# Side-chain replacements in a minibinder against a MaoC-like domain

The target is a MaoC-like domain-containing protein from Pseudomonadota, possibly a single domain of it: MQRTLDITQAMIDGYGRINGDNDIIHYDHDYAVQRGFRGTLLHGPHMTALAADLGARRYASDWLYRGKLHTKWIGPVCPGDTFVAALNEQGEIEAVSGGKTVMVGSASLAD

The starting design is an 81-residue minibinder: MDETIQKAFNFIDNFLAKYYAGGKPSKKDKKRFKKKVKKAAKVLAKYGVKIEVSDSIDPDGEYVLLIKITFPAGSTWSFEI

Predicted starting complex, target first:
């Protein structure tokens, strides 16, 4: 099971309006490039929410009560990336963006 | 997203901004962040959100934090830093 999403600055801006995160690394392209990134950054919690969606799709109504999500953010996601998050039959998560693995983890049910 | 859960995520996101910006958090930074998470956990517990933090040394010798959030309905999310 996987989810593919073309990342845009509008998505990053929209998430920031909802959660109130004002760190300029998410909104100022020149600042982010000066820091060594390819562009502004998708929020880490936004990446985790995309992984949680895979768990919810696989485990349906059980996910809210018994869902177990683990994530480790290991790389940046920027506008213009095609973000691909996959959940395999062993419950392992891998997300790729900009040609590199950016998140690893697992989704399963407790008990 | 519940405001309480957003506050927990904002703490984690601010920590990870250091990591992503090429200023990988030192062991000292991680220990300081652990104390902040424990403080936030005490505040958030009254809203039914349980936050646990633990530390360990991984096989490569790196100091690692594990942060676990249990939501009121019972599901859990964990993060490794």
């Amino acid at each position: 099971m996987q989810r593919t999403l073309d990342i845009t600055q509008a998505m990053i801006d929209g998430y920031g309006r909802i959660n109130g995160d004002n760190d300029i690394i998410h909104y100022d392209h020149d600042y982010a490039v000066q820091r060594g990134f390819r562009g502004t950054l998708l929020h880490g919690p936004h990446m985790t929410a995309l992984a949680a969606d895979l768990g919810a799709r696989r485990y349906a109504s059980d996910w809210l009560y018994r869902g177990k999500l683990h994530t480790k953010w290991i790389g940046p996601v920027c506008p213009g990336d095609t973000f691909v998050a996959a959940l395999n039959e062993q419950g392992e998560i891998e997300a790729v963006s900009g040609g590199k693995t950016v998140m690893v983890g697992s989704a399963s049910l407790a008990d | 997203m519940d405001e309480t859960i957003q506050k927990a995520f904002n703490f984690i996101d601010n920590f990870l901004a250091k990591y992503y910006a090429g200023g990988k958090p030192s062991k000292k930074d991680k220990k300081r962040f652990k104390k902040k998470v424990k403080k936030a956990a005490k505040v958030l517990a009254k809203y039914g959100v349980k936050i646990e933090v633990s530390d360990s040394i991984d096989p490569d010798g790196e100091y690692v934090l594990l942060i676990k959030i249990t939501f009121p309905a019972g599901s859990t999310w964990s993060f490794e830093i």

The target site includes a strand running from G67 to W73 and helical residues such as N19, P45, T48, A52 and L64. Its loops supply both acidic side chains (D21, D23) and hydrophobic ones (F37, L41, I74).

No experiment underlies the structures or outcomes described here; all are computed predictions. Each step makes replacements in the working design, the best one found so far.

## 1. I12G, A21L and F79T

These replacements fall in the binder's first helix, a loop and its third strand. Their original contacts are unknown, since the starting design cannot be placed reliably on the target. The variant's predicted affinity is roughly maintained. Its placement is also uncertain, and the starting design stays.

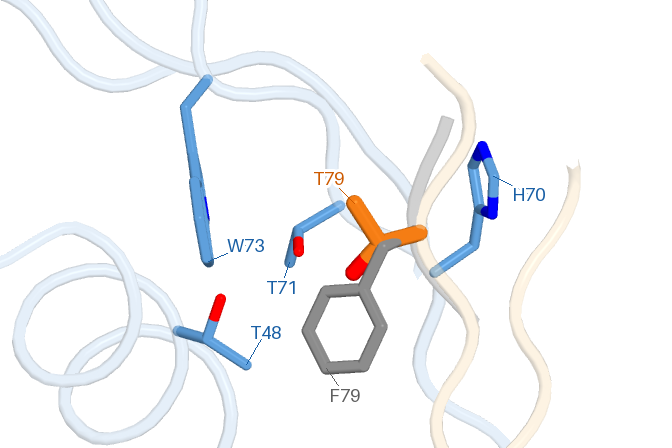
F79T near target T48, H70, T71 and W73, with the old side chain gray, the new one orange and target residues blue. Throughout, dashed lines are the polar contacts of just the one model drawn; only those that persist from model to model count as bonds in the text.

## 2. L16F, Y20M, S75K and E80R

Two replacements alter the first helix and two the third strand, again at positions without known partners. In the model, the variant engages the target less strongly than the working design does and is dropped. No dependable pose emerges to explain why.

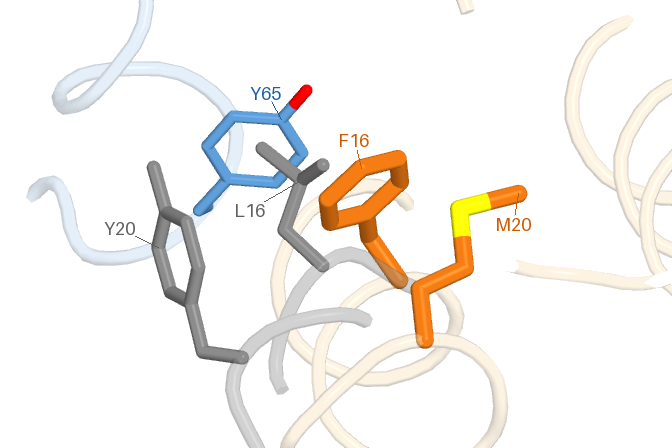
Y20M and L16F with target Y65, the old binder laid onto the new pose.

## 3. Y19R, A21R, L66F and S78F

Arginines enter around the end of the first helix, and phenylalanines enter the second and third strands. Next to the working design, this variant is predicted to bind worse and is set aside. Neither docks convincingly, so the cause remains open.

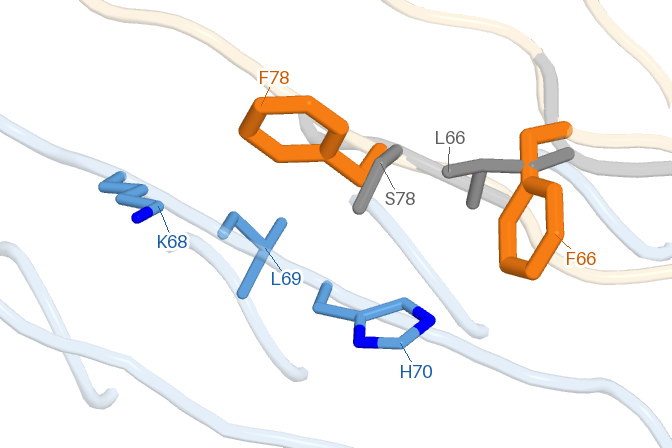
S78F and L66F with target K68, L69 and H70.

## 4. L16N, A21L and S75M

This step changes the first helix, the following loop and the third strand of the still unplaced binder. The variant behaves as an improved binder in the prediction and becomes the working design.

A defined pose now appears. Binder N16 rests against target W73, and binder L21 against target W73, I74 and G75. Binder M75 lies among target W63, L64, G67 and L69, with a backbone hydrogen bond to L64. Methionine's flexible, nonpolar chain plausibly suits this patch better than serine does, although no replacement is isolated. A21L brought no evident gain with different companions in step 1.

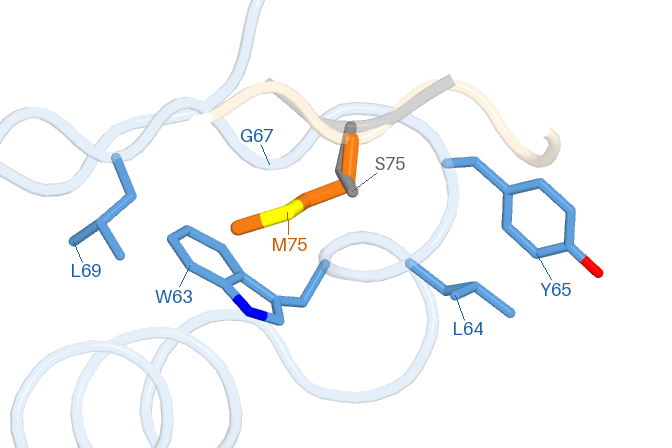
S75M with target W63, L64, Y65, G67 and L69.

## 5. G22D, S78Y and E80I

Binder G22, in the loop, grazes target F37. In the third strand, S78 pairs its backbone with target L69 and T71 and hydrogen-bonds to target H70, which binder E80 also touches. Predicted affinity decreases sharply, and the variant is discarded.

The defined pose disappears. Tyrosine may be too bulky where the strands pair, but either accompanying replacement could contribute.

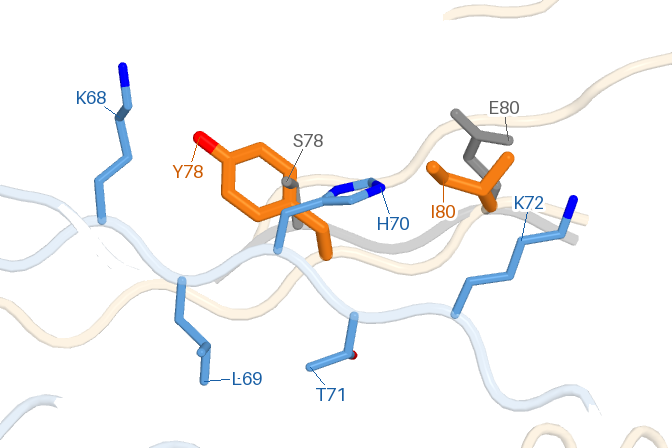
S78Y and E80I with target K68 through K72, the variant laid onto the earlier design's pose.

## 6. Q6N, K18R, Y20A and F79A

In the binder's first helix, Q6 hydrogen-bonds to the target backbone at I18 and N19, K18 forms a salt bridge with target D23, and Y20 leans on target K72 and W73. Binder F79 only brushes target H70 and T71. The variant is expected to engage the target less strongly than the working design does and is not kept.

All three new helix residues lack steady contacts, and binder W77 leaves target W73. These losses apparently outweigh gains elsewhere, including a salt bridge from binder E80 to target K72.

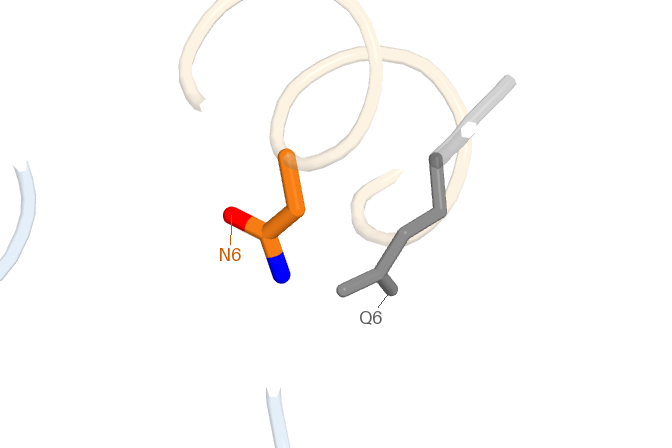
Q6N, with the old binder laid onto the new pose and no target residue close enough to draw.

## 7. Q6N, F9L, F11L and Y19F

Of these four first-helix residues, only Q6 has steady partners, target I18 and N19. Next to the working design, the variant binds better in the model, and all four replacements are carried forward.

Binder N6 touches target N19 and binder L9 reaches target P45, while L11 and F19 make no lasting contact. Elsewhere, binder Y20, L21 and W77 gain target L41, G36 and A49, respectively. Leucine may seat the helix more snugly than phenylalanine does. Q6N also appeared in step 6, so its own effect is unclear.

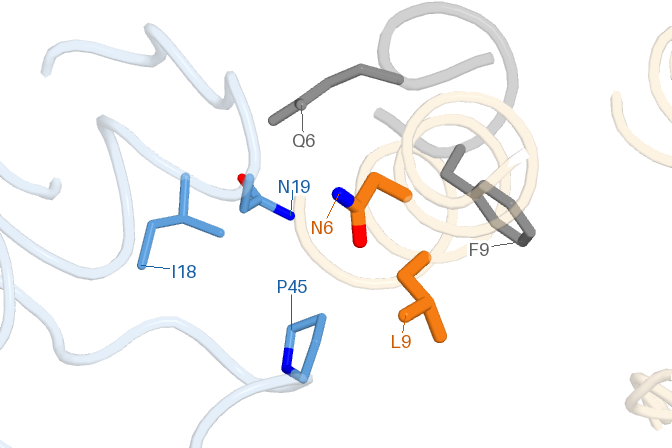
Q6N and F9L with target I18, N19 and P45, the old binder laid onto the new pose.

## 8. G74V

Binder G74 opens the third strand and lightly touches target L64, Y65 and G67. Variant G74V behaves as a severely compromised binder in the prediction and is rejected.

This replacement alone abolishes reliable docking. Glycine probably allows a close approach or a backbone conformation that branched valine cannot match.

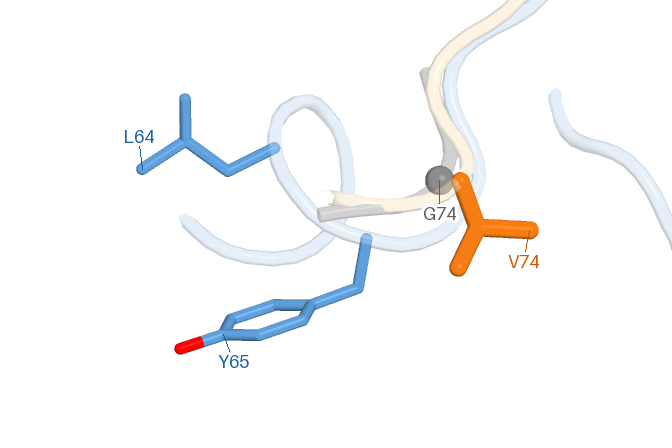
G74V with target L64 and Y65.

## 9. A17N

Binder A17, in the first helix, scarcely reaches target F37 and L41. The A17N variant's computed affinity increases, making it the working design.

Asparagine hydrogen-bonds to target D23 and H26, lies against I25 and forms a backbone hydrogen bond with R35. Its longer, polar side chain seems to more than repay the contacts that binder Y20 and L21 lose with target L41 and G36.

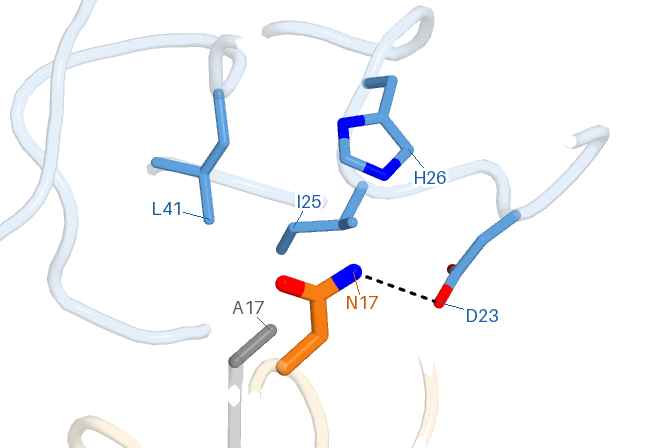
A17N with target D23, I25, H26 and L41.

## 10. F15Y, D29E, Y63E and T76I

Binder F15, D29 and Y63 have no steady target partners, whereas T76 pairs its backbone with target G67 and L69. The variant is predicted to engage the target more strongly than the working design does and takes its place.

Binder I76 keeps the strand pairing and adds packing against target K68, plausibly along the lysine's hydrocarbon stem, though the other replacements may matter indirectly. The helix contacts also change: binder N17 exchanges target D23, I25 and H26 for L41, and binder Y20 and L21 recover target L41 and G36.

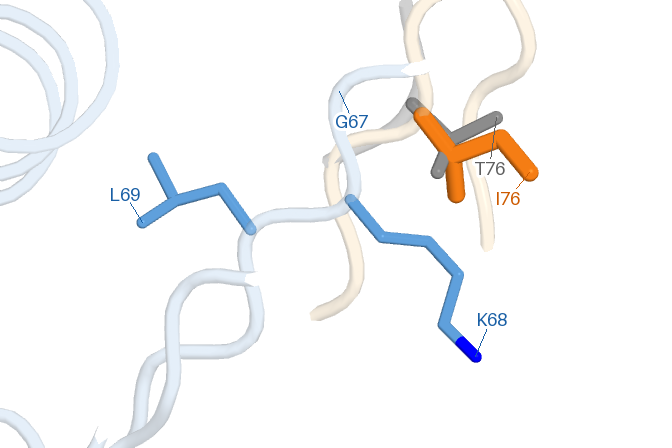
T76I with target G67, K68 and L69.

## 11. N6Q, N16M, Y20Q and W77I

Binder N6 hydrogen-bonds to target N19, and binder N16 to the backbone of target W73. Binder Y20 spans target F37, L41 and W73 through P76, while binder W77 covers target T48, A52 and L69. Next to the working design, the variant is predicted to bind far worse and is abandoned.

Q20 retains only target F37, I77 retains only target L69, and M16 lacks the hydrogen bond. Losing two broad aromatic surfaces is a likely cause, but the effects cannot be separated.

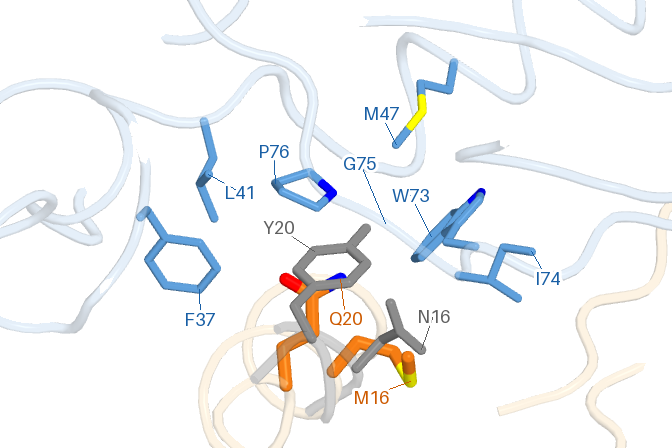
Y20Q and N16M with target F37, L41, M47 and W73 through P76.

## 12. N17D, Y20H and A73M

Binder N17 touches target L41, which also belongs to the broad patch under binder Y20. In a binder loop, A73 meets target L64 and Y65. The variant behaves as a compromised binder in the model and is not adopted.

D17 hydrogen-bonds to target H26 but sits near the like charge of target D23. H20 loses target L41, W73 and I74, while M73 keeps alanine's partners. Repulsion and reduced packing could both contribute.

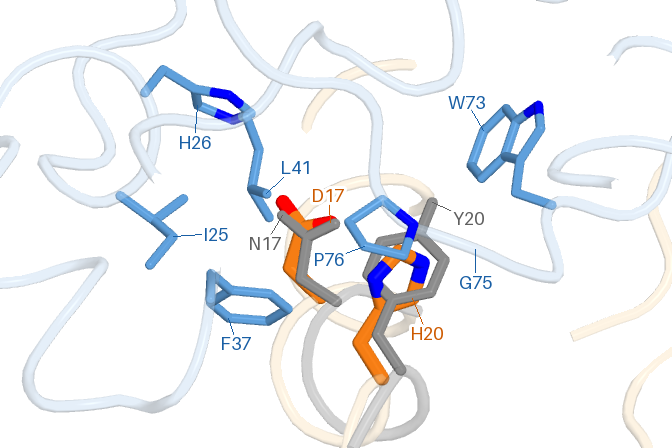
Y20H and N17D with target I25, H26, F37, L41, W73, G75 and P76.

## 13. N10Y, L21V and A73S

Binder N10, in the first helix, hydrogen-bonds to target N19 and touches D21. Binder L21 rests on target G36 and F37, and binder A73 on target L64 and Y65. Modelled affinity decreases steeply, so the working design stands.

Y10 loses the hydrogen bond, V21 trades target G36 for R35, and binder N17 and Y20 both leave target L41. New hydrogen bonds, including one from S73 to the backbone of target L64, apparently cannot offset the disturbed helix contacts.

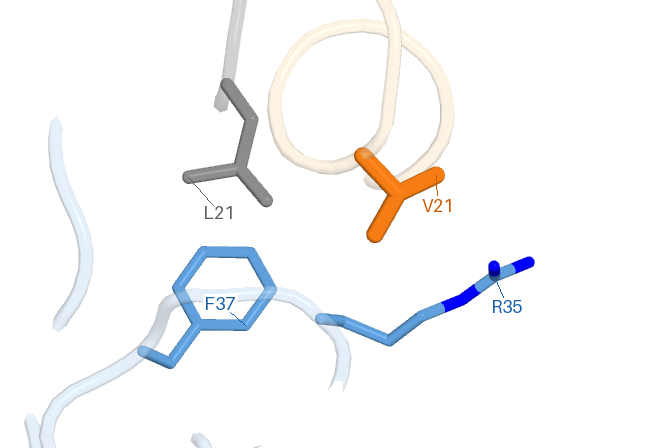
L21V with target R35 and F37, the old binder laid onto the new pose.

## 14. N14R, A73I, I76L and E80Y

Binder N14 skims target D23, and binder A73 meets target L64 and Y65. Binder I76 and E80 pair with the target strand, E80 also forming a salt bridge with target K72. The variant is expected to engage the target about as strongly as the working design, which is retained.

R14 settles against target D23, I73 and L76 keep the earlier partners, and Y80 lies on target H70 and K72. Backbone pairing survives, suggesting that the salt bridge is dispensable or that new packing compensates for it.

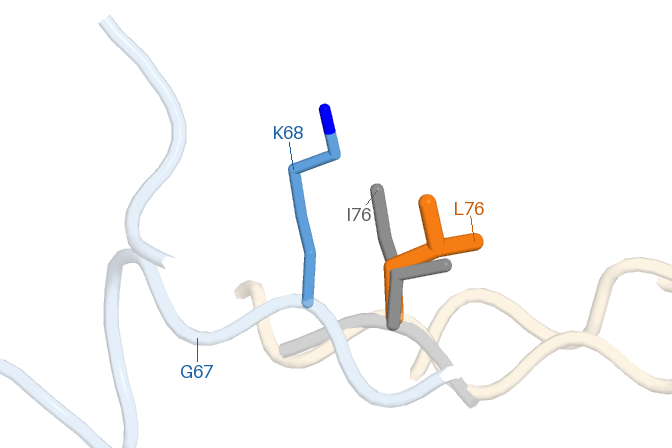
I76L with target G67 and K68.

## 15. L21A, A73V and W77A

Binder L21 contacts target G36 and F37, A73 contacts target L64 and Y65, and W77 extends from the third strand to target T48, A52 and L69. Next to the working design, the variant binds far worse in the prediction and is discarded.

A77 hardly reaches target L69, A21 keeps only target F37, and V73 preserves the existing contacts. Removing the large indole ring is the likeliest cause, consistent with step 11, although neither step isolates it.

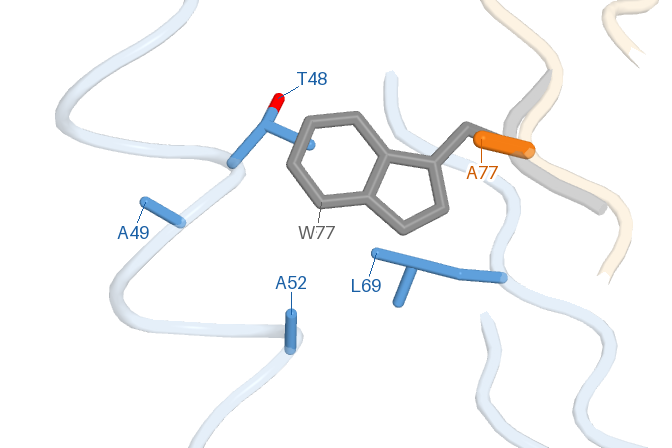
W77A with target T48, A49, A52 and L69.

## 16. N17A

Binder N17, which lies against target L41, reverts to alanine. Variant N17A behaves as a compromised binder in the model, so asparagine stays.

Alanine holds no steady target contact. Asparagine is thus preferred even without the hydrogen bonds to target D23 and H26 seen in step 9, perhaps because of its greater reach.

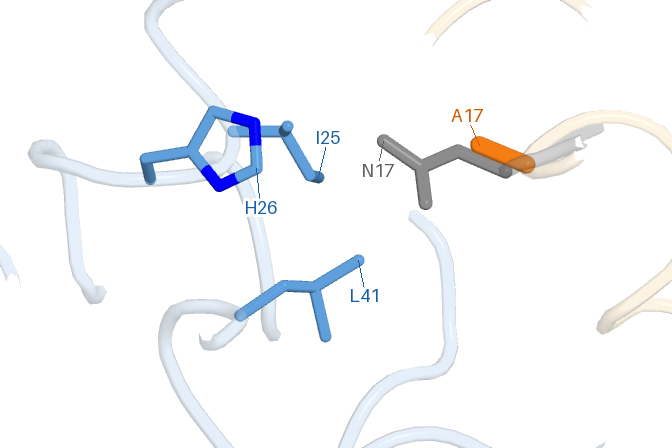
N17A with target I25, H26 and L41.

## The final design and what the target favors

The best design overall comes from step 10 and carries Q6N, F9L, F11L, F15Y, L16N, A17N, Y19F, A21L, D29E, Y63E, S75M and T76I. Its interface is confidently modelled, and it is predicted to bind far better than the start.

Its sequence is: MDETINKALNLIDNYNNKFYLGGKPSKKEKKRFKKKVKKAAKVLAKYGVKIEVSDSIDPDGEEVLLIKITFPAGMIWSFEI

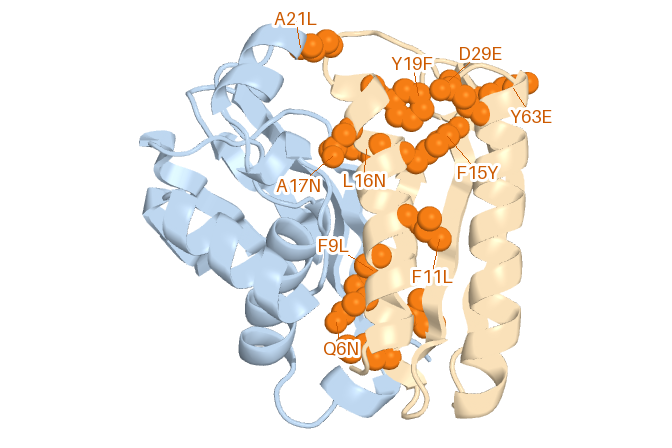
The whole final complex, with the target pale blue, the binder pale orange and side chains that differ from the start as orange spheres.

The predictions favor a binder that pairs a strand with target G67 through T71 and lays a helix against the neighboring loops. Along the binder strand, positions 76, 78 and 80 supply backbone hydrogen bonds. Glycine is preferred to valine at 74, as a single replacement shows. Grouped replacements suggest methionine at 75, isoleucine or leucine at 76, tryptophan at 77 and a small polar residue at 78.

On the binder helix, asparagine at 17 has the most direct support. Less directly, the predictions favor hydrogen-bonding asparagines at 10 and 16, leucine at 9, a broad tyrosine ring at 20 and leucine in the adjoining loop at 21. They argue against an acid beside target D23, added bulk at binder positions 10, 74 or 78, and smaller side chains at binder positions 20, 21 or 77.